# Antibody mutations at the surface of CutA

The target is the divalent-cation tolerance protein CutA from Methanoregulaceae.

Target sequence: MTKKSGLVVILSTTAPEEAPVIAEKLVAEHLVACVNILPVRSIYRWQEKTCDDEEQLLIMKTTEENAGTVTTAIKKLHSYVVPEIIVLPVTGGYPPYLGWVARETGSRNQGLQA

Starting antibody Fv, numbered sequentially along each chain: VH: QVQLKESGPGLVAPSQSLSITCTVSGFSLSDYVINWVRQPPGKGLEWLGMILTMGTTVYNSALKSRLSISKDNSKSQVFLKMNSLHTDDTARYYCARGSLTSFDYWGQGTTLTVSS VL: DIQMTQSPASLSASVGETVTITCRASGNDNNNVAWYQQKQGKSPQLLVYYDDKLADGVPSRFSGSGSGTQYSLKINSLQPEDFGSYYCQHSSVLSETFGGGTKLEIK

Folding the sequences together gives this model.
Amino acid sequence: MTKKSGLVVILSTTAPEEAPVIAEKLVAEHLVACVNILPVRSIYRWQEKTCDDEEQLLIMKTTEENAGTVTTAIKKLHSYVVPEIIVLPVTGGYPPYLGWVARETGSRNQGLQA
Amino acid sequence: QVQLKESGPGLVAPSQSLSITCTVSGFSLSDYVINWVRQPPGKGLEWLGMILTMGTTVYNSALKSRLSISKDNSKSQVFLKMNSLHTDDTARYYCARGSLTSFDYWGQGTTLTVSS
Amino acid sequence: DIQMTQSPASLSASVGETVTITCRASGNDNNNVAWYQQKQGKSPQLLVYYDDKLADGVPSRFSGSGSGTQYSLKINSLQPEDFGSYYCQHSSVLSETFGGGTKLEIK
Repeated sequence: MTKKSGLVVILSTTAPEEAPVIAEKLVAEHLVACVNILPVRSIYRWQEKTCDDEEQLLIMKTTEENAGTVTTAIKKLHSYVVPEIIVLPVTGGYPPYLGWVARETGSRNQGLQA
Repeated sequence: QVQLKESGPGLVAPSQSLSITCTVSGFSLSDYVINWVRQPPGKGLEWLGMILTMGTTVYNSALKSRLSISKDNSKSQVFLKMNSLHTDDTARYYCARGSLTSFDYWGQGTTLTVSS
Repeated sequence: DIQMTQSPASLSASVGETVTITCRASGNDNNNVAWYQQKQGKSPQLLVYYDDKLADGVPSRFSGSGSGTQYSLKINSLQPEDFGSYYCQHSSVLSETFGGGTKLEIK
């Protein structure tokens, strides 16, 4: 695994009611190919308090090229002042799947919906 | 050419229900979010809610109990239903195509008057 | 929910002048303001999104700016076709909120 695939996974957590809206908007804009949504329990400190929240984790697959745009979009949509947004490189995977991710996010093609 | 067109009953009595249809062309409802916005005569804009590409709905919290948004992708139609109408619901009703955080194409609107 | 306080409610200016319309958000949330123009009897049209990005086909005399809770739409060198109403919009994932509007009249 010495070569990068040019793909990333982006992780973000959000309120349960926000997760499907963020996911649908990002996929519709072809900014990400896929979003997995998982319920999580988040334990953290914020403003000198220990918090224990039920949230949803978004696991998003996209290109390195799109990562900045996706990060900006999540920031603009997110209700949290400091949202969790983490970018992880994809160092390998099943080539047909990786190819599909790149195709779905390589360009925004409004006329390709057919 | 992207187009949206609203159609509705025009005049409805108080306490009855409203149904307005937004018919779209030049794009697919499977690719775009549709928002509903109203504007009372001489007043500003009020967002009512939206329906996302996979059918998730989000409503203005002040109106949520009276609103229902649905769509039929095969007919290129989005439907706004509002129950328990008051005279304060008199307004021009718009559907608008959503991009990520803004509304890039608007219909011409249809006027609803709520009057006995 | 974030509230948007838009000012002024009305504004008169001459062709060629520069005007500024402002919106103040009731809280600070990651800069997400759009601006719309509505000419009398017409539907709103998008001018600016993401605080400062011009929509396609919008003349460069329009500009958006702002950060934190303060946002502005500036119109340089007013043209006769610029009169009408202007609205700011705050967008979050679950809510859209419009400012009260500004009516721009040409002297």

All structures and outcomes here are computed predictions, and none has been tested in the laboratory.

## Step 1: Heavy-chain M54H

Heavy-chain Met54, in CDR-H2, rests against target Glu24 and hydrogen-bonds to it through the backbone. All told, the M54H variant is predicted to bind more weakly and is dropped. Histidine keeps both interactions, so the contacts do not explain the loss.

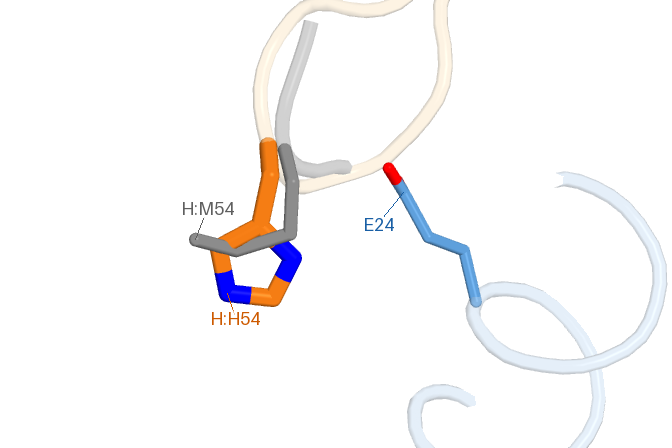
Heavy-chain M54H beside Glu24, with the old side chain gray, the new one orange and target residues blue. Only one of the repeated predictions is pictured each time, with dashes for its possible hydrogen bonds; the text follows the consensus of the predictions, so the two can differ.

## Step 2: Heavy-chain T53R and light-chain Y50Q

Heavy-chain Thr53 makes a backbone hydrogen bond to target Glu24, while light-chain Tyr50, in CDR-L2, lies against target Lys76. The binder with T53R and Y50Q is predicted to fall far short of the working design and is discarded. It has no reliable modelled pose, and neither mutation can be singled out.

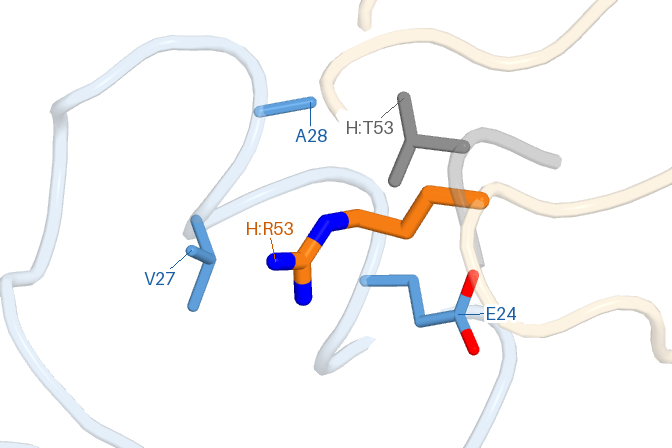
Heavy-chain T53R near target Glu24, Val27 and Ala28.

## Step 3: Heavy-chain L100W

Heavy-chain Leu100, in CDR-H3, nestles against target Lys25, Glu29 and Ala73, with backbone hydrogen bonds to Lys25 and Glu29. The predicted effect of L100W on binding is unfavorable, so leucine stays. Tryptophan also reaches target Leu26 and Leu77, but the bond to Lys25 disappears. Its bulk may push the loop out of position.

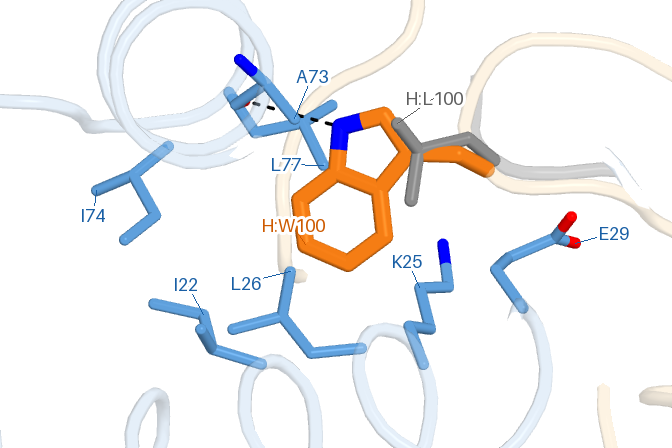
Heavy-chain L100W among target Lys25, Leu26, Glu29, Ala73 and Leu77.

## Step 4: Heavy-chain S99D and L100R

Heavy-chain Ser99 only grazes target Glu29, while Leu100 sits against target Lys25, Glu29 and Ala73. Following S99D and L100R, predicted binding is reduced, and the pair is dropped. No dependable pose emerges. Aspartate might repel Glu29, or arginine might suit leucine's greasy site poorly; this step cannot separate the two.

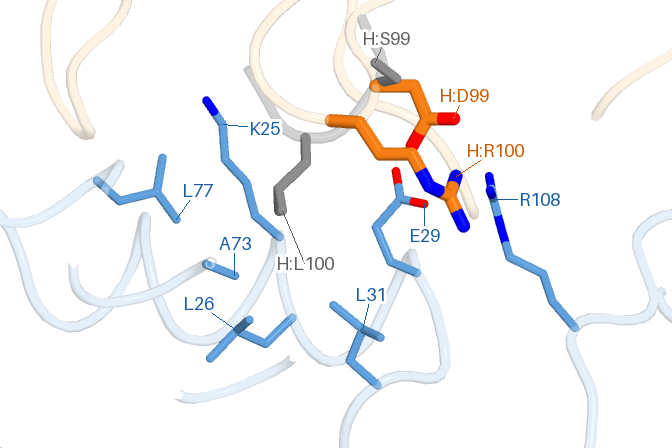
Heavy-chain S99D and L100R laid onto the earlier pose, near target Lys25, Glu29, Leu31 and Leu77.

## Step 5: Heavy-chain L100K

Heavy-chain Leu100, still against target Lys25, Glu29 and Ala73, now changes alone. The L100K variant is predicted to bind far more weakly and is set aside. Its pose is uncertain, but burying a charge is probably costly here, even near Glu29. Together, the substitutions suggest a site for a medium-sized nonpolar side chain.

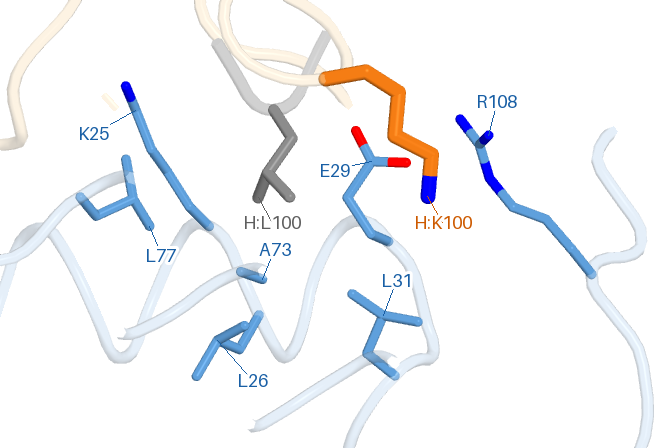
Heavy-chain L100K laid onto the earlier pose, near target Lys25, Glu29, Leu31 and Leu77.

## Step 6: Heavy-chain S99R

Heavy-chain Ser99 makes only glancing contact with target Glu29. The binder with S99R is predicted to outbind the working design and takes its place. Arginine forms a salt bridge with Glu29, which plausibly outweighs the loss of the backbone bond between heavy-chain Thr53 and target Glu24.

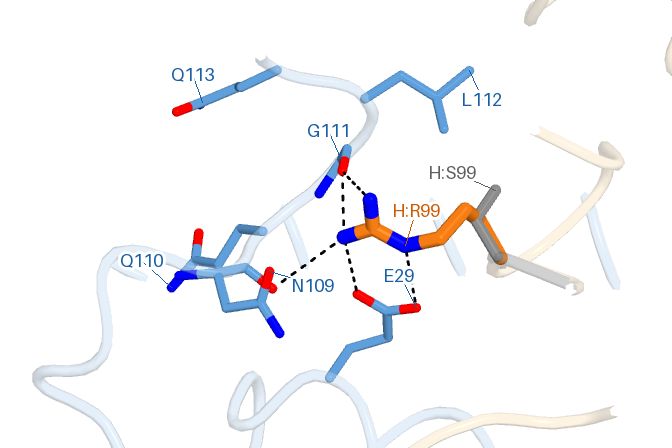
Heavy-chain S99R with target Glu29 and the stretch from Asn109 to Gln113.

## Step 7: Light-chain N31D

In the working design, light-chain Asn31 of CDR-L1 just brushes target Lys76. The computed effect of N31D on binding is favorable, and it is carried forward. Asp31 makes a backbone hydrogen bond to Lys76, and its neighbors Asn30 and Asn32 gain bonds to that lysine's backbone. The negative charge may help settle the loop against this basic patch, although no new salt bridge appears.

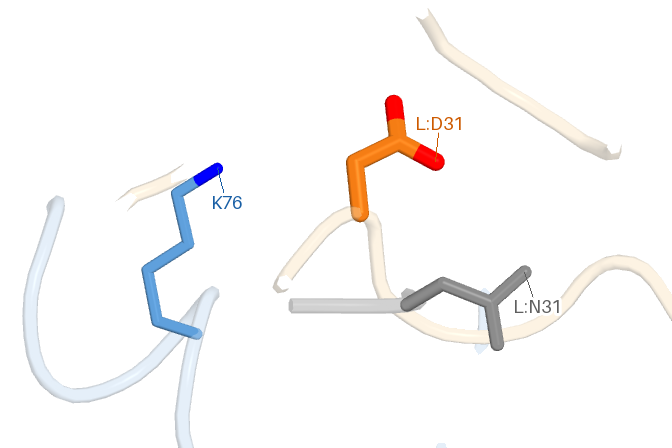
Light-chain N31D beside target Lys76.

## Step 8: Light-chain N32Y

Light-chain Asn32 leans on target Lys76 and hydrogen-bonds to its backbone. Following N32Y, predicted binding is sharply reduced, so asparagine stays. Tyrosine touches target Ala73 and Lys76, but both its own position and light-chain Asn30 lose their bonds to the Lys76 backbone. A small amide probably fits where a ring disturbs the loop, and a new salt bridge from light-chain Glu96 to target Lys25 does not compensate.

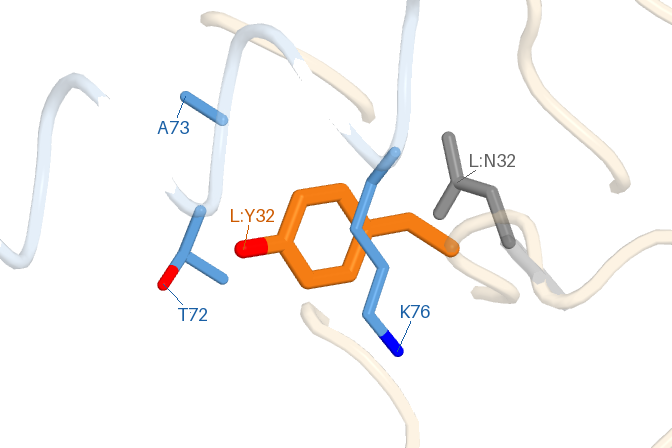
Light-chain N32Y near target Thr72, Ala73 and Lys76.

## Step 9: Light-chain D31Y

Light-chain Asp31 holds target Lys76 through a backbone hydrogen bond. Overall, the D31Y variant is expected to bind more weakly and is dropped. That bond survives, but light-chain Asn30 releases Lys76, and heavy-chain Leu100 and Thr101 lose touch with target Leu112 and Leu77, respectively. Replacing a small acid with a ring may shift the whole fit.

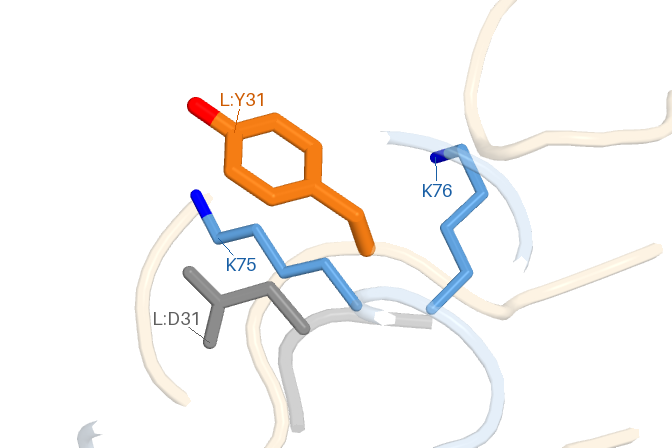
Light-chain D31Y beside target Lys75 and Lys76.

## Step 10: Heavy-chain D31G

Heavy-chain Asp31, in CDR-H1, skims target Ala28 and Arg108. The binder with D31G roughly matches the working design in predicted binding and is not adopted. Glycine makes a backbone hydrogen bond to Arg108, which may offset whatever little the acid contributed.

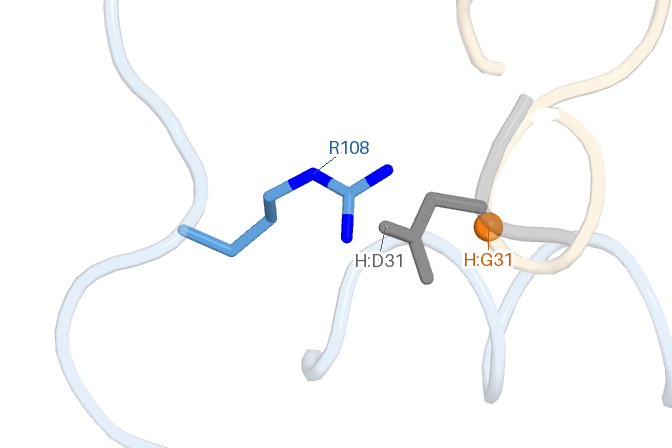
Heavy-chain D31G beside target Arg108.

## Step 11: Light-chain Y50R

Light-chain Tyr50 lies against target Thr72 and Lys76. The modelled effect of Y50R on binding is unfavorable, so tyrosine remains. Arginine merely brushes target Gln113, and light-chain Asn32 loses its bond to the Lys76 backbone. The ring probably gives lysine's hydrocarbon stem a surface to rest on, whereas arginine brings a like charge.

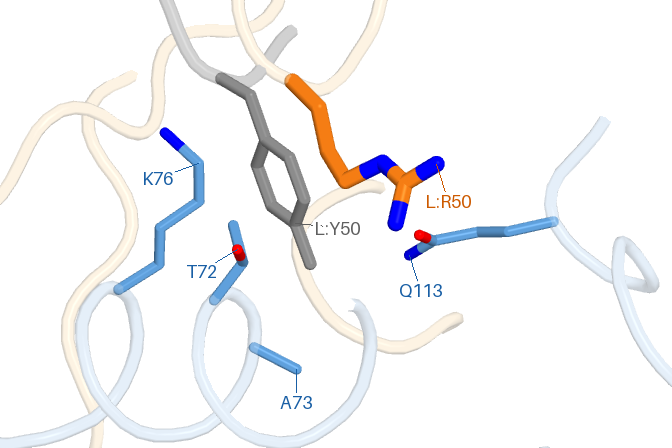
Light-chain Y50R with target Thr72, Ala73, Lys76 and Gln113.

## Step 12: Heavy-chain T56R and light-chain V93P

Heavy-chain Thr56 hydrogen-bonds to target Glu24. Light-chain Val93, in CDR-L3, touches target Glu18, Val21, Ile22 and Leu77, and shares a backbone hydrogen bond with Leu77. Following T56R and V93P, predicted binding is enhanced, and both join the working design.

Arg56 forms a salt bridge with Glu24 and reaches target Pro20, while heavy-chain Met54 loses its backbone bond to Glu24. Pro93, which has no backbone NH, gives up the Leu77 bond and the Val21 contact but reaches target His78 and Ser79. Charge pairing, a stiffer loop or both could explain the gain.

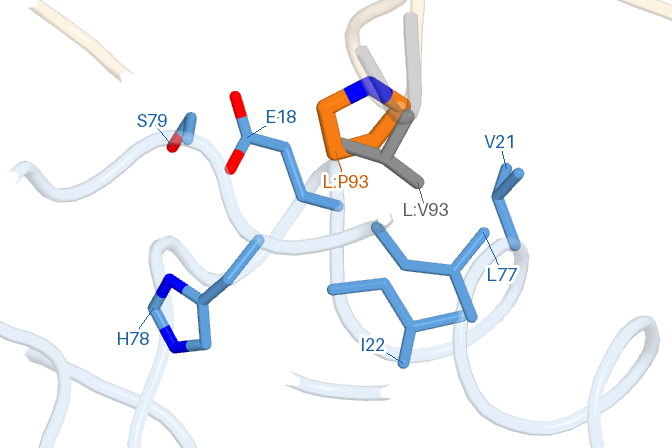
Light-chain V93P among target Glu18, Val21, Ile22, Leu77, His78 and Ser79.

## Step 13: Heavy-chain M54S

Heavy-chain Met54 now simply rests against target Glu24. All told, the M54S variant is predicted to bind about as well and is not kept. Serine hydrogen-bonds to Glu24 through both backbone and side chain, perhaps an even trade for methionine's packing.

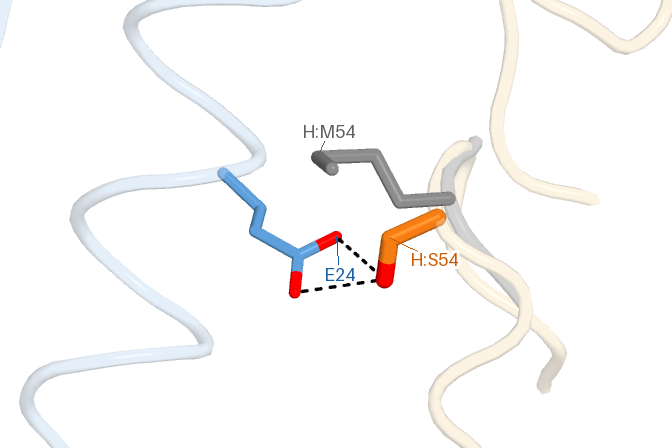
Heavy-chain M54S beside target Glu24.

## Step 14: Heavy-chain Y32F and M54S

Heavy-chain Tyr32, in CDR-H1, grazes target Arg108, and Met54 lies against target Glu24. The binder with Y32F and M54S is predicted to be about level with the working design, which stands. Phe32 finds no lasting partner. Ser54 again bonds to Glu24, while heavy-chain Arg56 loses its packing there, so the changes may cancel.

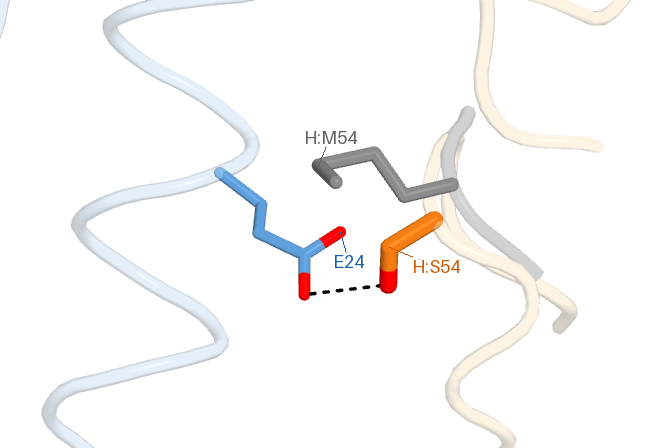
Heavy-chain M54S, one of the paired mutations, beside target Glu24.

## Step 15: Heavy-chain Y32F

Heavy-chain Tyr32, at the fringe of target Arg108, now changes alone. The predicted effect of Y32F is essentially neutral, and tyrosine stays. Phenylalanine makes no persistent target contact, suggesting that the hydroxyl contributes little in this design.

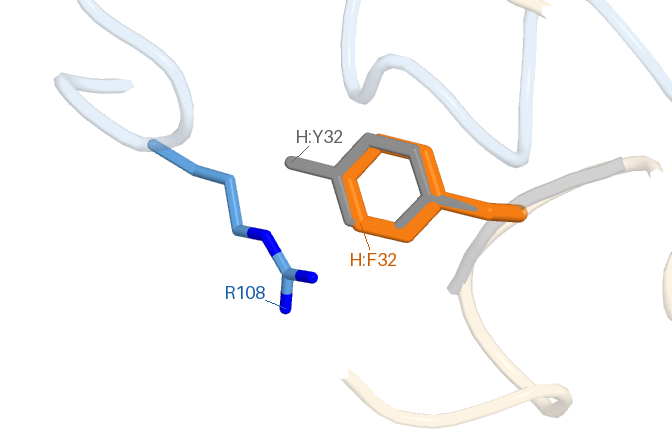
Heavy-chain Y32F near target Arg108.

## Step 16: Heavy-chain R99Y and light-chain S92H

Heavy-chain Arg99 lies along target Glu29, forms a salt bridge with it and hydrogen-bonds to the backbone of target Gln110. Light-chain Ser92 brushes target Leu77. Following R99Y and S92H, predicted binding is reduced, and both are dropped.

Tyr99 touches target Glu29 and Leu112 but loses arginine's polar links, while His92 bonds to target Glu18 and touches Ser79. The missing salt bridge is a plausible cause, though neither mutation is isolated.

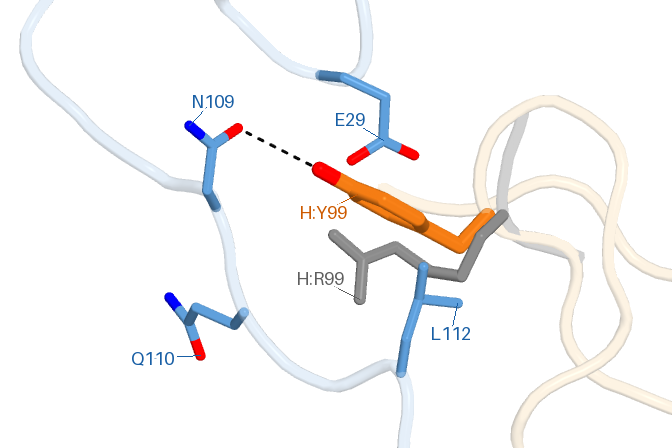
Heavy-chain R99Y with target Glu29, Asn109, Gln110 and Leu112.

## Step 17: Heavy-chain T101N

Heavy-chain Thr101, in CDR-H3, sits against target Lys76 and Leu77. The T101N variant is predicted to bind more weakly and is discarded. Asparagine keeps Leu77 and bonds to target Lys25, but leaves Lys76, and heavy-chain Leu100 loses its hold on target Lys25 and Leu31. The new bond seems to come at the neighbor's expense.

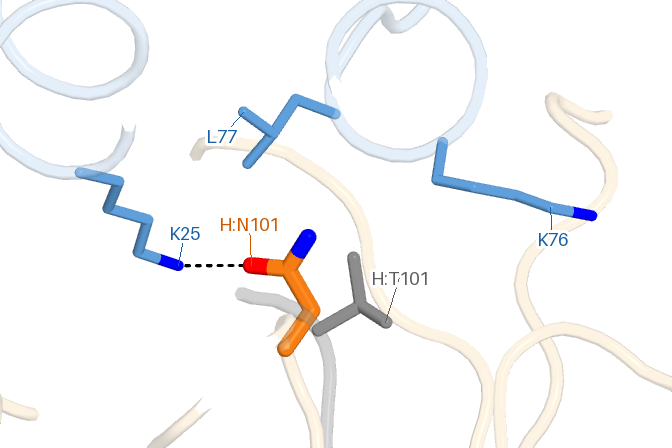
Heavy-chain T101N among target Lys25, Lys76 and Leu77.

## Step 18: Heavy-chain R99V and light-chain Y49R

Heavy-chain Arg99 links target Glu29 and Gln110, while light-chain Tyr49, a framework residue, hydrogen-bonds to the backbone of target Gly111. The binder with R99V and Y49R roughly matches the working design in predicted binding and is not adopted.

Val99 gives up the salt bridge and simply touches Gln110. Light-chain Arg49 and Tyr50 bond to the Gln110 backbone, and light-chain Asp31 gains a salt bridge with target Lys75. These gains may compensate, so Arg99 does not appear indispensable.

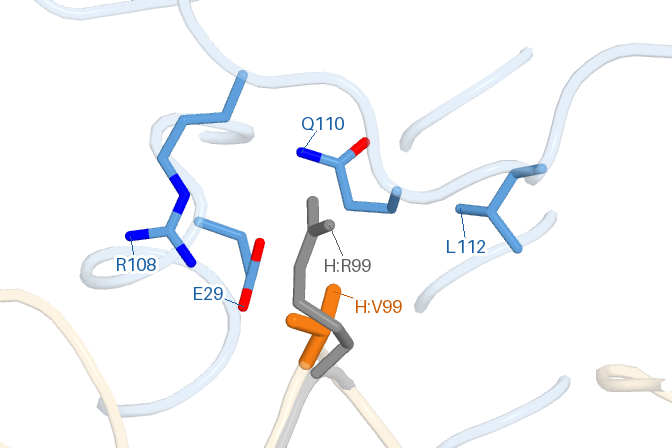
Heavy-chain R99V with target Glu29, Arg108, Gln110 and Leu112.

## The final design

The best design carries heavy-chain T56R and S99R with light-chain N31D and V93P. It is predicted to bind far better than the starting antibody, with a confidently modelled interface.

Final sequence: VH: QVQLKESGPGLVAPSQSLSITCTVSGFSLSDYVINWVRQPPGKGLEWLGMILTMGRTVYNSALKSRLSISKDNSKSQVFLKMNSLHTDDTARYYCARGRLTSFDYWGQGTTLTVSS VL: DIQMTQSPASLSASVGETVTITCRASGNDNDNVAWYQQKQGKSPQLLVYYDDKLADGVPSRFSGSGSGTQYSLKINSLQPEDFGSYYCQHSSPLSETFGGGTKLEIK

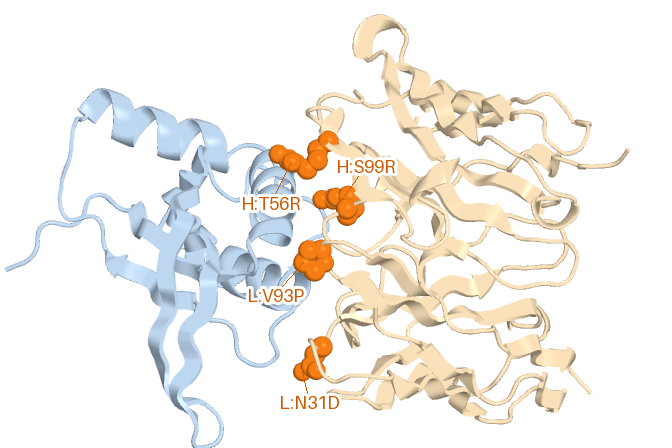
The final complex, with the target pale blue, the binder pale orange and side chains that differ from the start as orange spheres.

## What this target wants from a binder

The predictions favor a nonpolar center with matched charges around it. Heavy-chain Leu100 meets target Lys25, Glu29, Leu31, Leu77 and Leu112, supported by the compact heavy-chain Thr101. Tryptophan or a positive charge at 100, and asparagine at 101, are best avoided.

Target Glu24 and Glu29 pair with heavy-chain arginines at 56 and 99. Arg99 improves predicted binding on its own, whereas Arg56 is favored only as tested, alongside light-chain Pro93, which fits against target Ile22 and Leu77.

Around target Lys76, the predictions favor small polar light-chain residues at 30 to 32, with aspartate at 31, plus the Tyr50 ring and the Asp51 salt bridge. Tyrosine at light-chain 31 or 32 and arginine at 50 are disfavored.

Heavy-chain positions 31, 32 and 54 are more forgiving, accepting glycine, phenylalanine and serine, respectively, though histidine at 54 is disfavored. Throughout, a new contact is no guarantee of better predicted binding, especially when it displaces those of its neighbors.